Engineer: The target is the lactose/cellobiose-specific phosphotransferase system IIB subunit from Thermoanaerobacteraceae.

Target sequence: MGQRKKIVVACGSGVATSKSVAERVKELCKQRKIDVETLAVDFRSVKSHLKDADLFISIAPYDPTDYGVPVVSGIPFMTGIGMDKAMDEIEKILKNAK

Starting minibinder: PNYLKRRVRRLLRLLRRLIRRARRHVRERGIEDEEIINAIDNVEDLVDMYERSADEIADDDESPANQRMLRVMERSAYELIRALRYIMSQ

The two are predicted to dock like this:
């Protein structure tokens, strides 16, 4: 097992969508042998959960400079299209964490 | 005026037209794949959210934070356009 990474997922329209994306991302990470913890949170409280996070995945519009951690779009995981490319980016970010 | 907001709004209007075309395509081809149908529904929900977010930015507000958010919306709109066109190629 490698070092466990933390991914926070948030959507502007509710936690249920965030949970669905978080589960999909966790499964895709597992397929790539990346050990992650995923946490689905309300977008309004997301900053309080990022202190120990390695990546923020946002489904809502976001300012990429506002969070202190890398931020990527969750849209591919909502549409099911472009997920491999998004996972390549996520994997690259998580390799550089620490 | 905030020209990036105007561009985002034009892209959102295009997206609503592409959503209607994608739904027509799915109906006419007899596509019953739930993942495709759900993807179109998810795109529509995202367009609704983006319209609300853009509406919160005044037409002449060009603050750096709002410009950064609008650029994310623009990039995301192109991702959604590509997704709908992919669906319509099926």
């Amino acid at each position: 097992m490698g070092q466990r990474k933390k991914i926070v997922v948030a959507c502007g329209s509710g936690v249920a969508t965030s949970k669905s994306v978080a589960e999909r991302v966790k499964e895709l990470c597992k397929q790539r042998k990346i050990d992650v913890e995923t946490l689905a949170v309300d977008f309004r409280s997301v900053k309080s959960h990022l202190k120990d996070a390695d990546l923020f995945i946002s489904i809502a519009p976001y300012d990429p400079t506002d969070y202190g951690v890398p931020v990527v779009s969750g849209i591919p995981f909502m549409t099911g299209i472009g997920m491999d490319k998004a996972m390549d980016e996520i994997e690259k970010i998580l390799k550089n964490a620490k | 005026p905030n020209y990036l907001k105007r561009r985002v709004r034009r892209l959102l209007r295009l997206l609503r037209r592409l959503i209607r075309r994608a739904r027509r395509h799915v109906r006419e081809r007899g596509i019953e794949d739930e993942e495709i149908i759900n993807a179109i529904d998810n795109v529509e929900d995202l367009v609704d959210m983006y319209e609300r977010s853009a509406d919160e930015i005044a037409d002449d507000d060009e603050s750096p934070a709002n410009q950064r958010m609008l650029r994310v919306m623009e990039r995301s709109a192109y991702e959604l356009i590509r997704a709908l066109r992919y669906i319509m190629s099926q």

All structures and binding effects here are computed, not measured.

Say what the binder mutations S53M/M73L/S76N do to the interaction.

Analyst: They tighten the predicted interaction, and this mutant becomes the baseline. The old serines only graze the target, whereas Met53 on helix 2 reaches target Pro61 and Asn76 on helix 3 rests against target Ile75. Leu73 keeps methionine's contact with that proline. Fuller packing plausibly helps, though no single mutation can take credit.

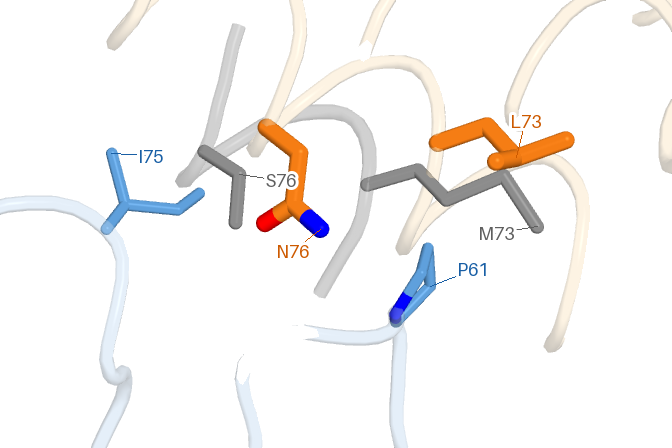
S76N and M73L near target Pro61 and Ile75, with old side chains gray, new ones orange and target residues blue. In every panel, a dashed line is a polar contact in that particular model; some don't hold up in repeat predictions, and the text doesn't count them.

Engineer: Would you expect N42D/R68K/M69L to help engagement?

Analyst: No, it should hinder engagement severely. In the baseline, Asn42 hydrogen-bonds to the backbone of target Met78, Arg68 pairs with target Asp63, and Met69 grazes target Pro61. The mutant cannot be placed reliably, so there are no new contacts to explain the loss.

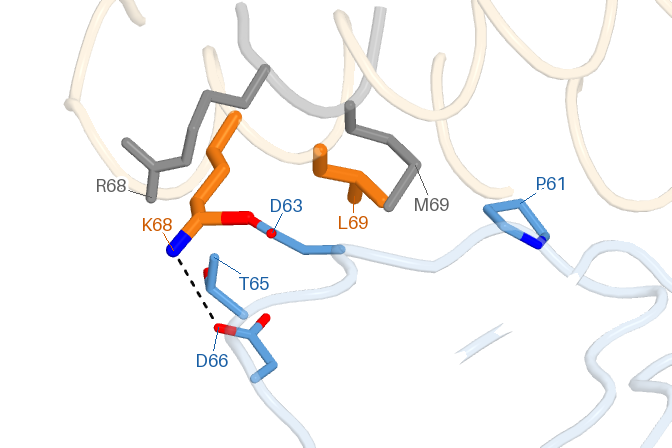
R68K and M69L near target Pro61, Asp63, Thr65 and Asp66.

Engineer: What is the expected outcome of N42K/A83I/Y86K?

Analyst: Probably diminished binding. Lys42 lies against target Met78 and Thr79 without asparagine's hydrogen bond. Ile83 makes only glancing contacts, and Lys86 gives up tyrosine's packing with target Ile81, which may leave that nonpolar side chain less covered.

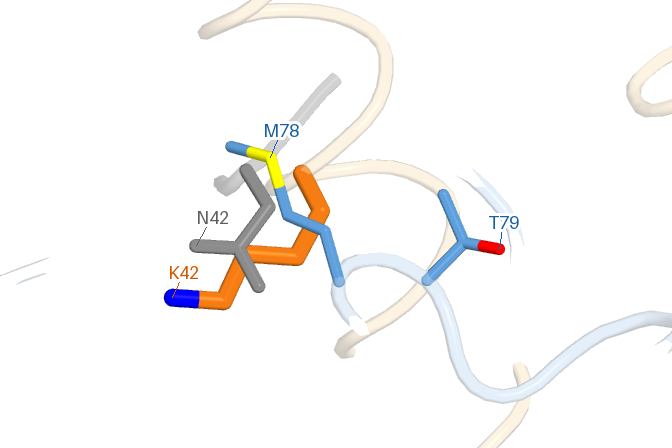
N42K beside target Met78 and Thr79.

Engineer: Is L46K/L80Q an upgrade over the baseline?

Analyst: No, it's a large predicted downgrade, with no dependable bound arrangement. The baseline's Leu46 sits against target Met78, and Leu80 brushes target Ile75 and Thr79. Charged or polar replacements probably suit this greasy patch poorly.

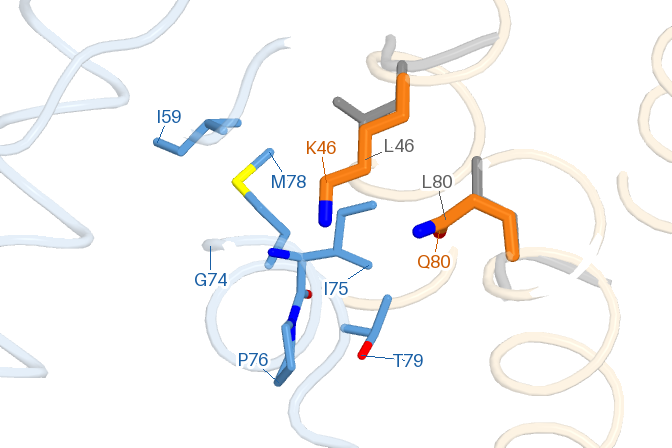
L46K and L80Q laid onto the baseline's pose, near target Ile59, Ile75, Met78 and Thr79.

Engineer: Say what E35L/Y50E/L80M does to the interaction.

Analyst: It loosens the modelled interaction sharply. Leu35 cannot keep glutamate's salt bridge to target Arg24, and Glu50 hardly reaches target Pro61, where tyrosine's ring packs. Met80 stays marginal. Losing both a charge pair and an aromatic contact could account for the drop.

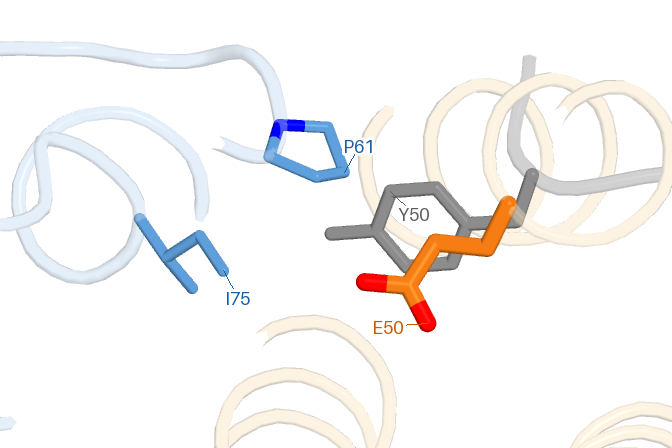
Y50E beside target Pro61 and Ile75.

Engineer: Would you expect M49H/M69Q to help?

Analyst: No, it should greatly hinder engagement. Binder position 49 shifts from target Ala60 to target Gly12, and Gln69 loses methionine's light touch on target Pro61. These target loops may prefer flexible, nonpolar partners, but the small contact changes don't explain so large a loss.

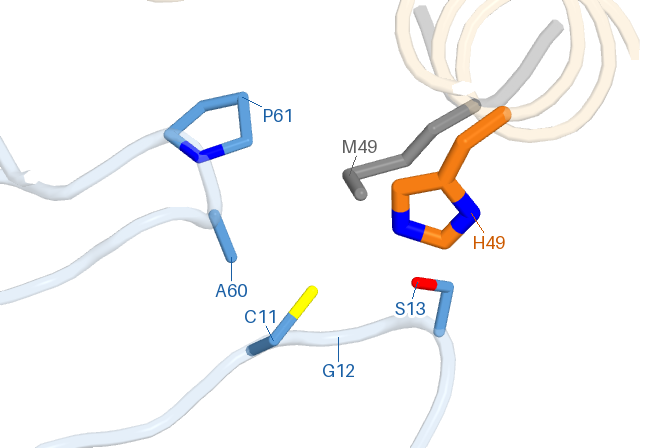
M49H among target Cys11, Gly12, Ser13, Ala60 and Pro61.

Engineer: What is the expected outcome of L80I/A83V?

Analyst: Probably much weaker binding, although Ile80 packs against target Ile75 and Val83 keeps alanine's contact with target Thr79. Elsewhere, binder Glu35 loses its salt bridge, and Asn76 moves from target Ile75 to target Pro61. Both new side chains branch near the backbone, which may sit awkwardly in helix 3.

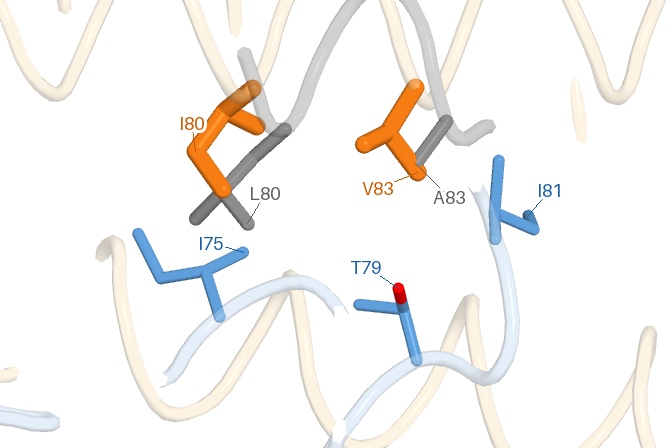
A83V and L80I near target Ile75, Thr79 and Ile81.

Engineer: Is L73I/A83G an upgrade?

Analyst: No, it's predicted to be a steep downgrade. Ile73 still meets target Pro61, but Gly83 loses alanine's contact with target Thr79, and binder Glu79 leaves target Ile75. Glycine could also destabilize the helix.

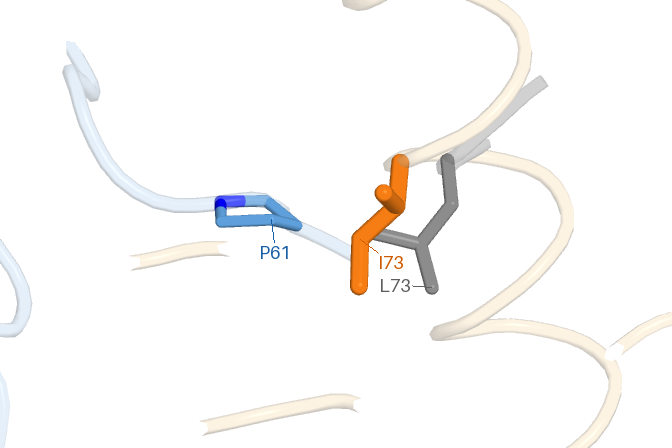
L73I beside target Pro61.

Engineer: Say what E35N/E79H/Y86W does to the interaction.

Analyst: It loosens the predicted interaction. His79 keeps the contact with target Ile75, adds target Pro76 and Ile81, and hydrogen-bonds to target Thr79. Trp86 covers target Ile81 as tyrosine does. However, Asn35 gives up the salt bridge to target Arg24, which may outweigh those gains.

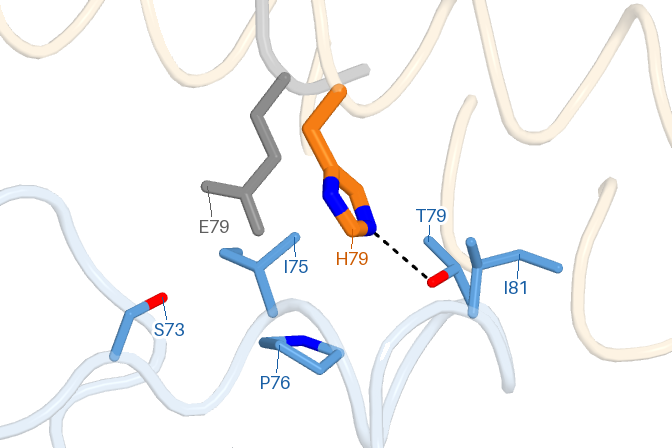
E79H among target Ser73, Ile75, Pro76, Thr79 and Ile81.

Engineer: Would you expect Y50F/N76R to help engagement?

Analyst: No, it should hinder it. Phe50 retains the ring contact with target Pro61, while Arg76 stays against target Ile75 and adds a hydrogen bond to target Tyr62. The contacts don't explain the decline, though the missing hydroxyl or arginine's bulk might.

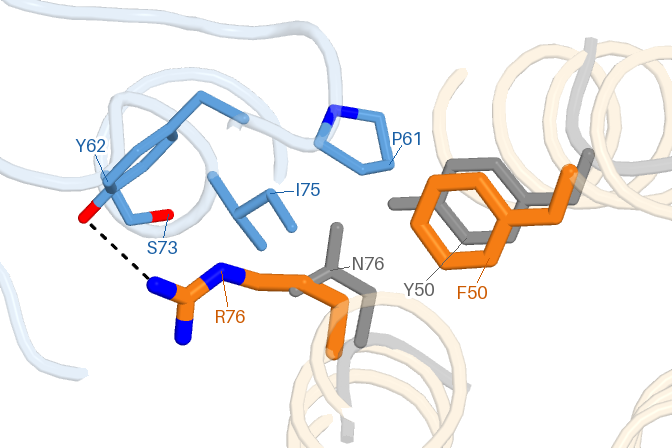
N76R and Y50F near target Pro61, Tyr62, Ser73 and Ile75.

Engineer: What is the expected outcome of A65R/V72A?

Analyst: Probably improved binding, so both mutations join the baseline. Arg65 just reaches target Asp66, where alanine has no steady contact. Ala72 still touches target Pro61, binder Asn76 now joins it, and binder Arg75 hydrogen-bonds to the backbone of target Tyr62. The smaller residue may let helix 3 settle against this loop.

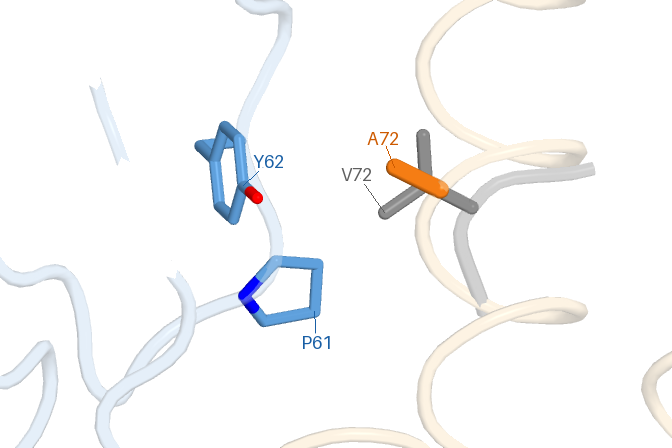
V72A beside target Pro61 and Tyr62.

Engineer: Is A72D/A83F an upgrade over that baseline?

Analyst: No, it's a major computed downgrade. Asp72 gains a hydrogen bond to the backbone of target Tyr62, and Phe83 extends to target Ile81. But binder Arg75 and Asn42 both lose their bonds to the target's backbone, suggesting that the larger residues disturb the fit.

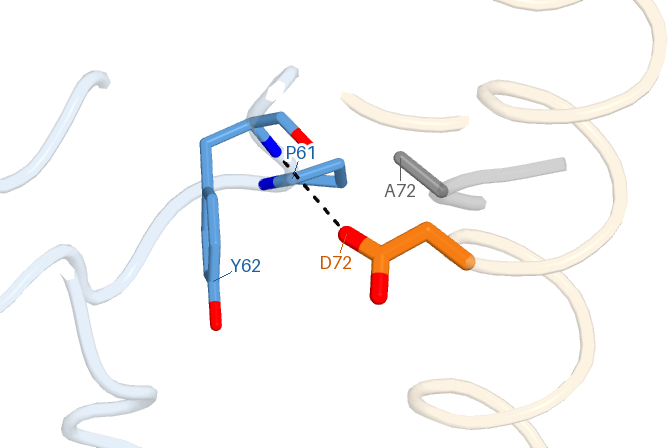
A72D beside target Pro61 and Tyr62.

Engineer: Say what M69Y/A83I does to the interaction.

Analyst: It is predicted to loosen it. Tyr69, like methionine, only skims target Pro61. Ile83 keeps target Thr79 and adds target Ile81, while binder Leu46 gains target Ile75. The added contacts leave the loss unexplained.

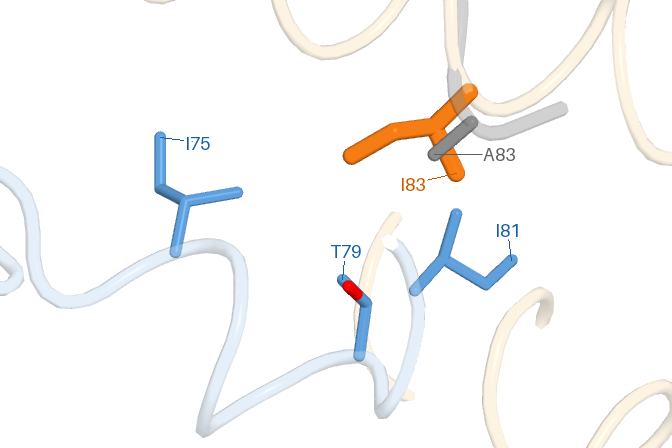
A83I near target Ile75, Thr79 and Ile81.

Engineer: Would you expect A72V/L73M to help?

Analyst: No, restoring these starting residues should hinder engagement. Both still meet target Pro61, and Val72 adds target Tyr62. Yet binder Arg75 and Glu79 lose their hydrogen bonds to target Tyr62 and Ser73, and Asn76 leaves the proline. That fits the idea that valine holds helix 3 away, though Met73 may contribute.

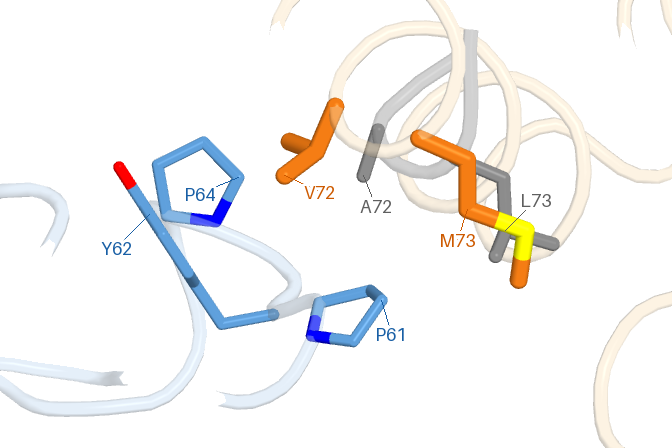
A72V and L73M near target Pro61, Tyr62 and Pro64.

Engineer: What is the expected outcome of L12F/N42R?

Analyst: Probably improved binding, making this the new baseline. Arg42 trades asparagine's hydrogen bond for packing across target Met78 and Thr79. Binder Leu46 gains target Ile75, Ala39 shifts to target Ile81, and Met49 reaches target Cys11. Position 12, on helix 1, has no steady target contact either way, but could act through the fold. Lys42 touches the same two residues in a losing mutant, so arginine's packing is an uncertain explanation.

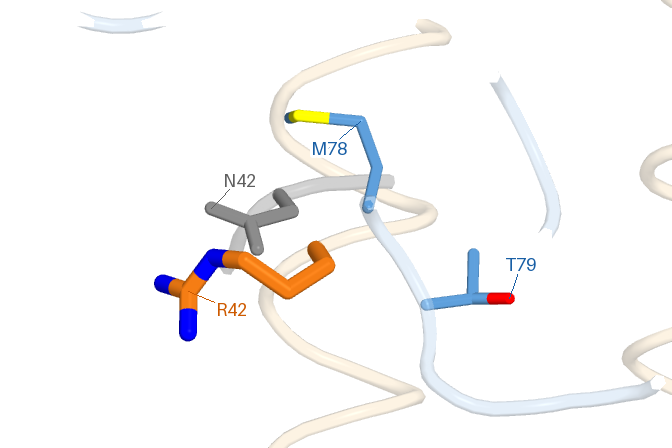
N42R beside target Met78 and Thr79.

Engineer: Is S63T/A72G an upgrade?

Analyst: No, it's a predicted sideways move, and the baseline stays. Binder loop position 63 remains off the interface. Gly72 touches target Pro61 and Tyr62 more lightly than alanine does, so smallness may matter more here than packing.

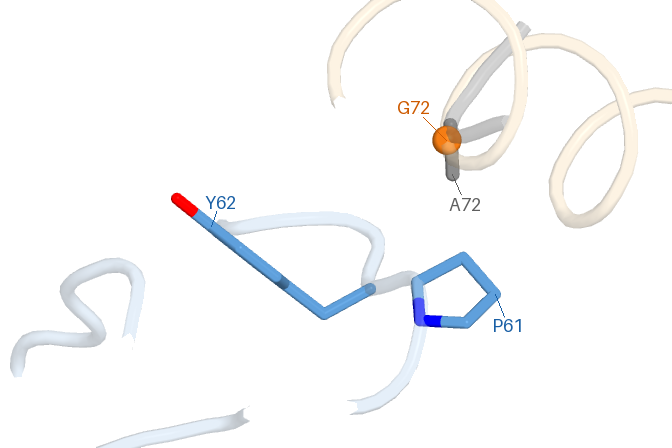
A72G beside target Pro61 and Tyr62.

Engineer: Say what Y50A/A72S/L73V does to the interaction.

Analyst: It loosens the modelled interaction. Ala50 forfeits tyrosine's packing with target Pro61 and Ile75 and its hydrogen bond to the backbone of target Ile59. Ser72 bonds to the backbone of target Tyr62 as binder Arg75 lets go, and Val73 stays on the proline. The missing tyrosine is a plausible cause, but it isn't isolated.

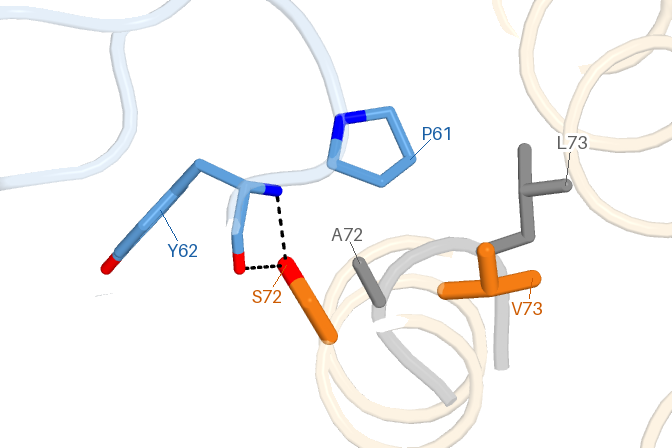
A72S and L73V near target Pro61 and Tyr62.

Engineer: Which design comes out best overall?

Analyst: The one carrying L12F/N42R/S53M/A65R/V72A/M73L/S76N, which is predicted to bind far better than the start, with a confidently modelled interface.

Final sequence: PNYLKRRVRRLFRLLRRLIRRARRHVRERGIEDEEIINAIDRVEDLVDMYERMADEIADDDESPRNQRMLRALERNAYELIRALRYIMSQ

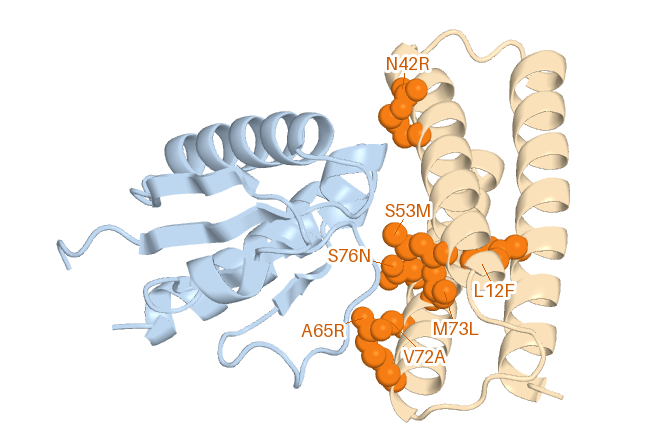
The whole final complex, with the target pale blue, the binder pale orange and side chains that differ from the start as orange spheres.

Engineer: What does this target want from a binder?

Analyst: The predictions favor a largely nonpolar face on helices 2 and 3. Binder Tyr50, Met53, Met69 and Leu73 surround target Pro61, with a small alanine or glycine at 72, while Met49 covers the target's Cys11 loop. Binder Leu46, Asn76 and Leu80 meet target Ile75, and the long Arg42 spans target Met78 and Thr79. Binder Ala39, Ala83, Tyr86 and Ile87 gather around target Ile81.

They also favor polar links from binder Tyr50 and Arg75 to the target's backbone, Glu79 to target Ser73, and Arg68 to target Asp63. They argue against polar replacements at 46, 49 and 80, anything larger than alanine at 72, and replacing Glu35, Tyr50 or Ala83. Because every mutant combines mutations, each of these preferences remains an inference.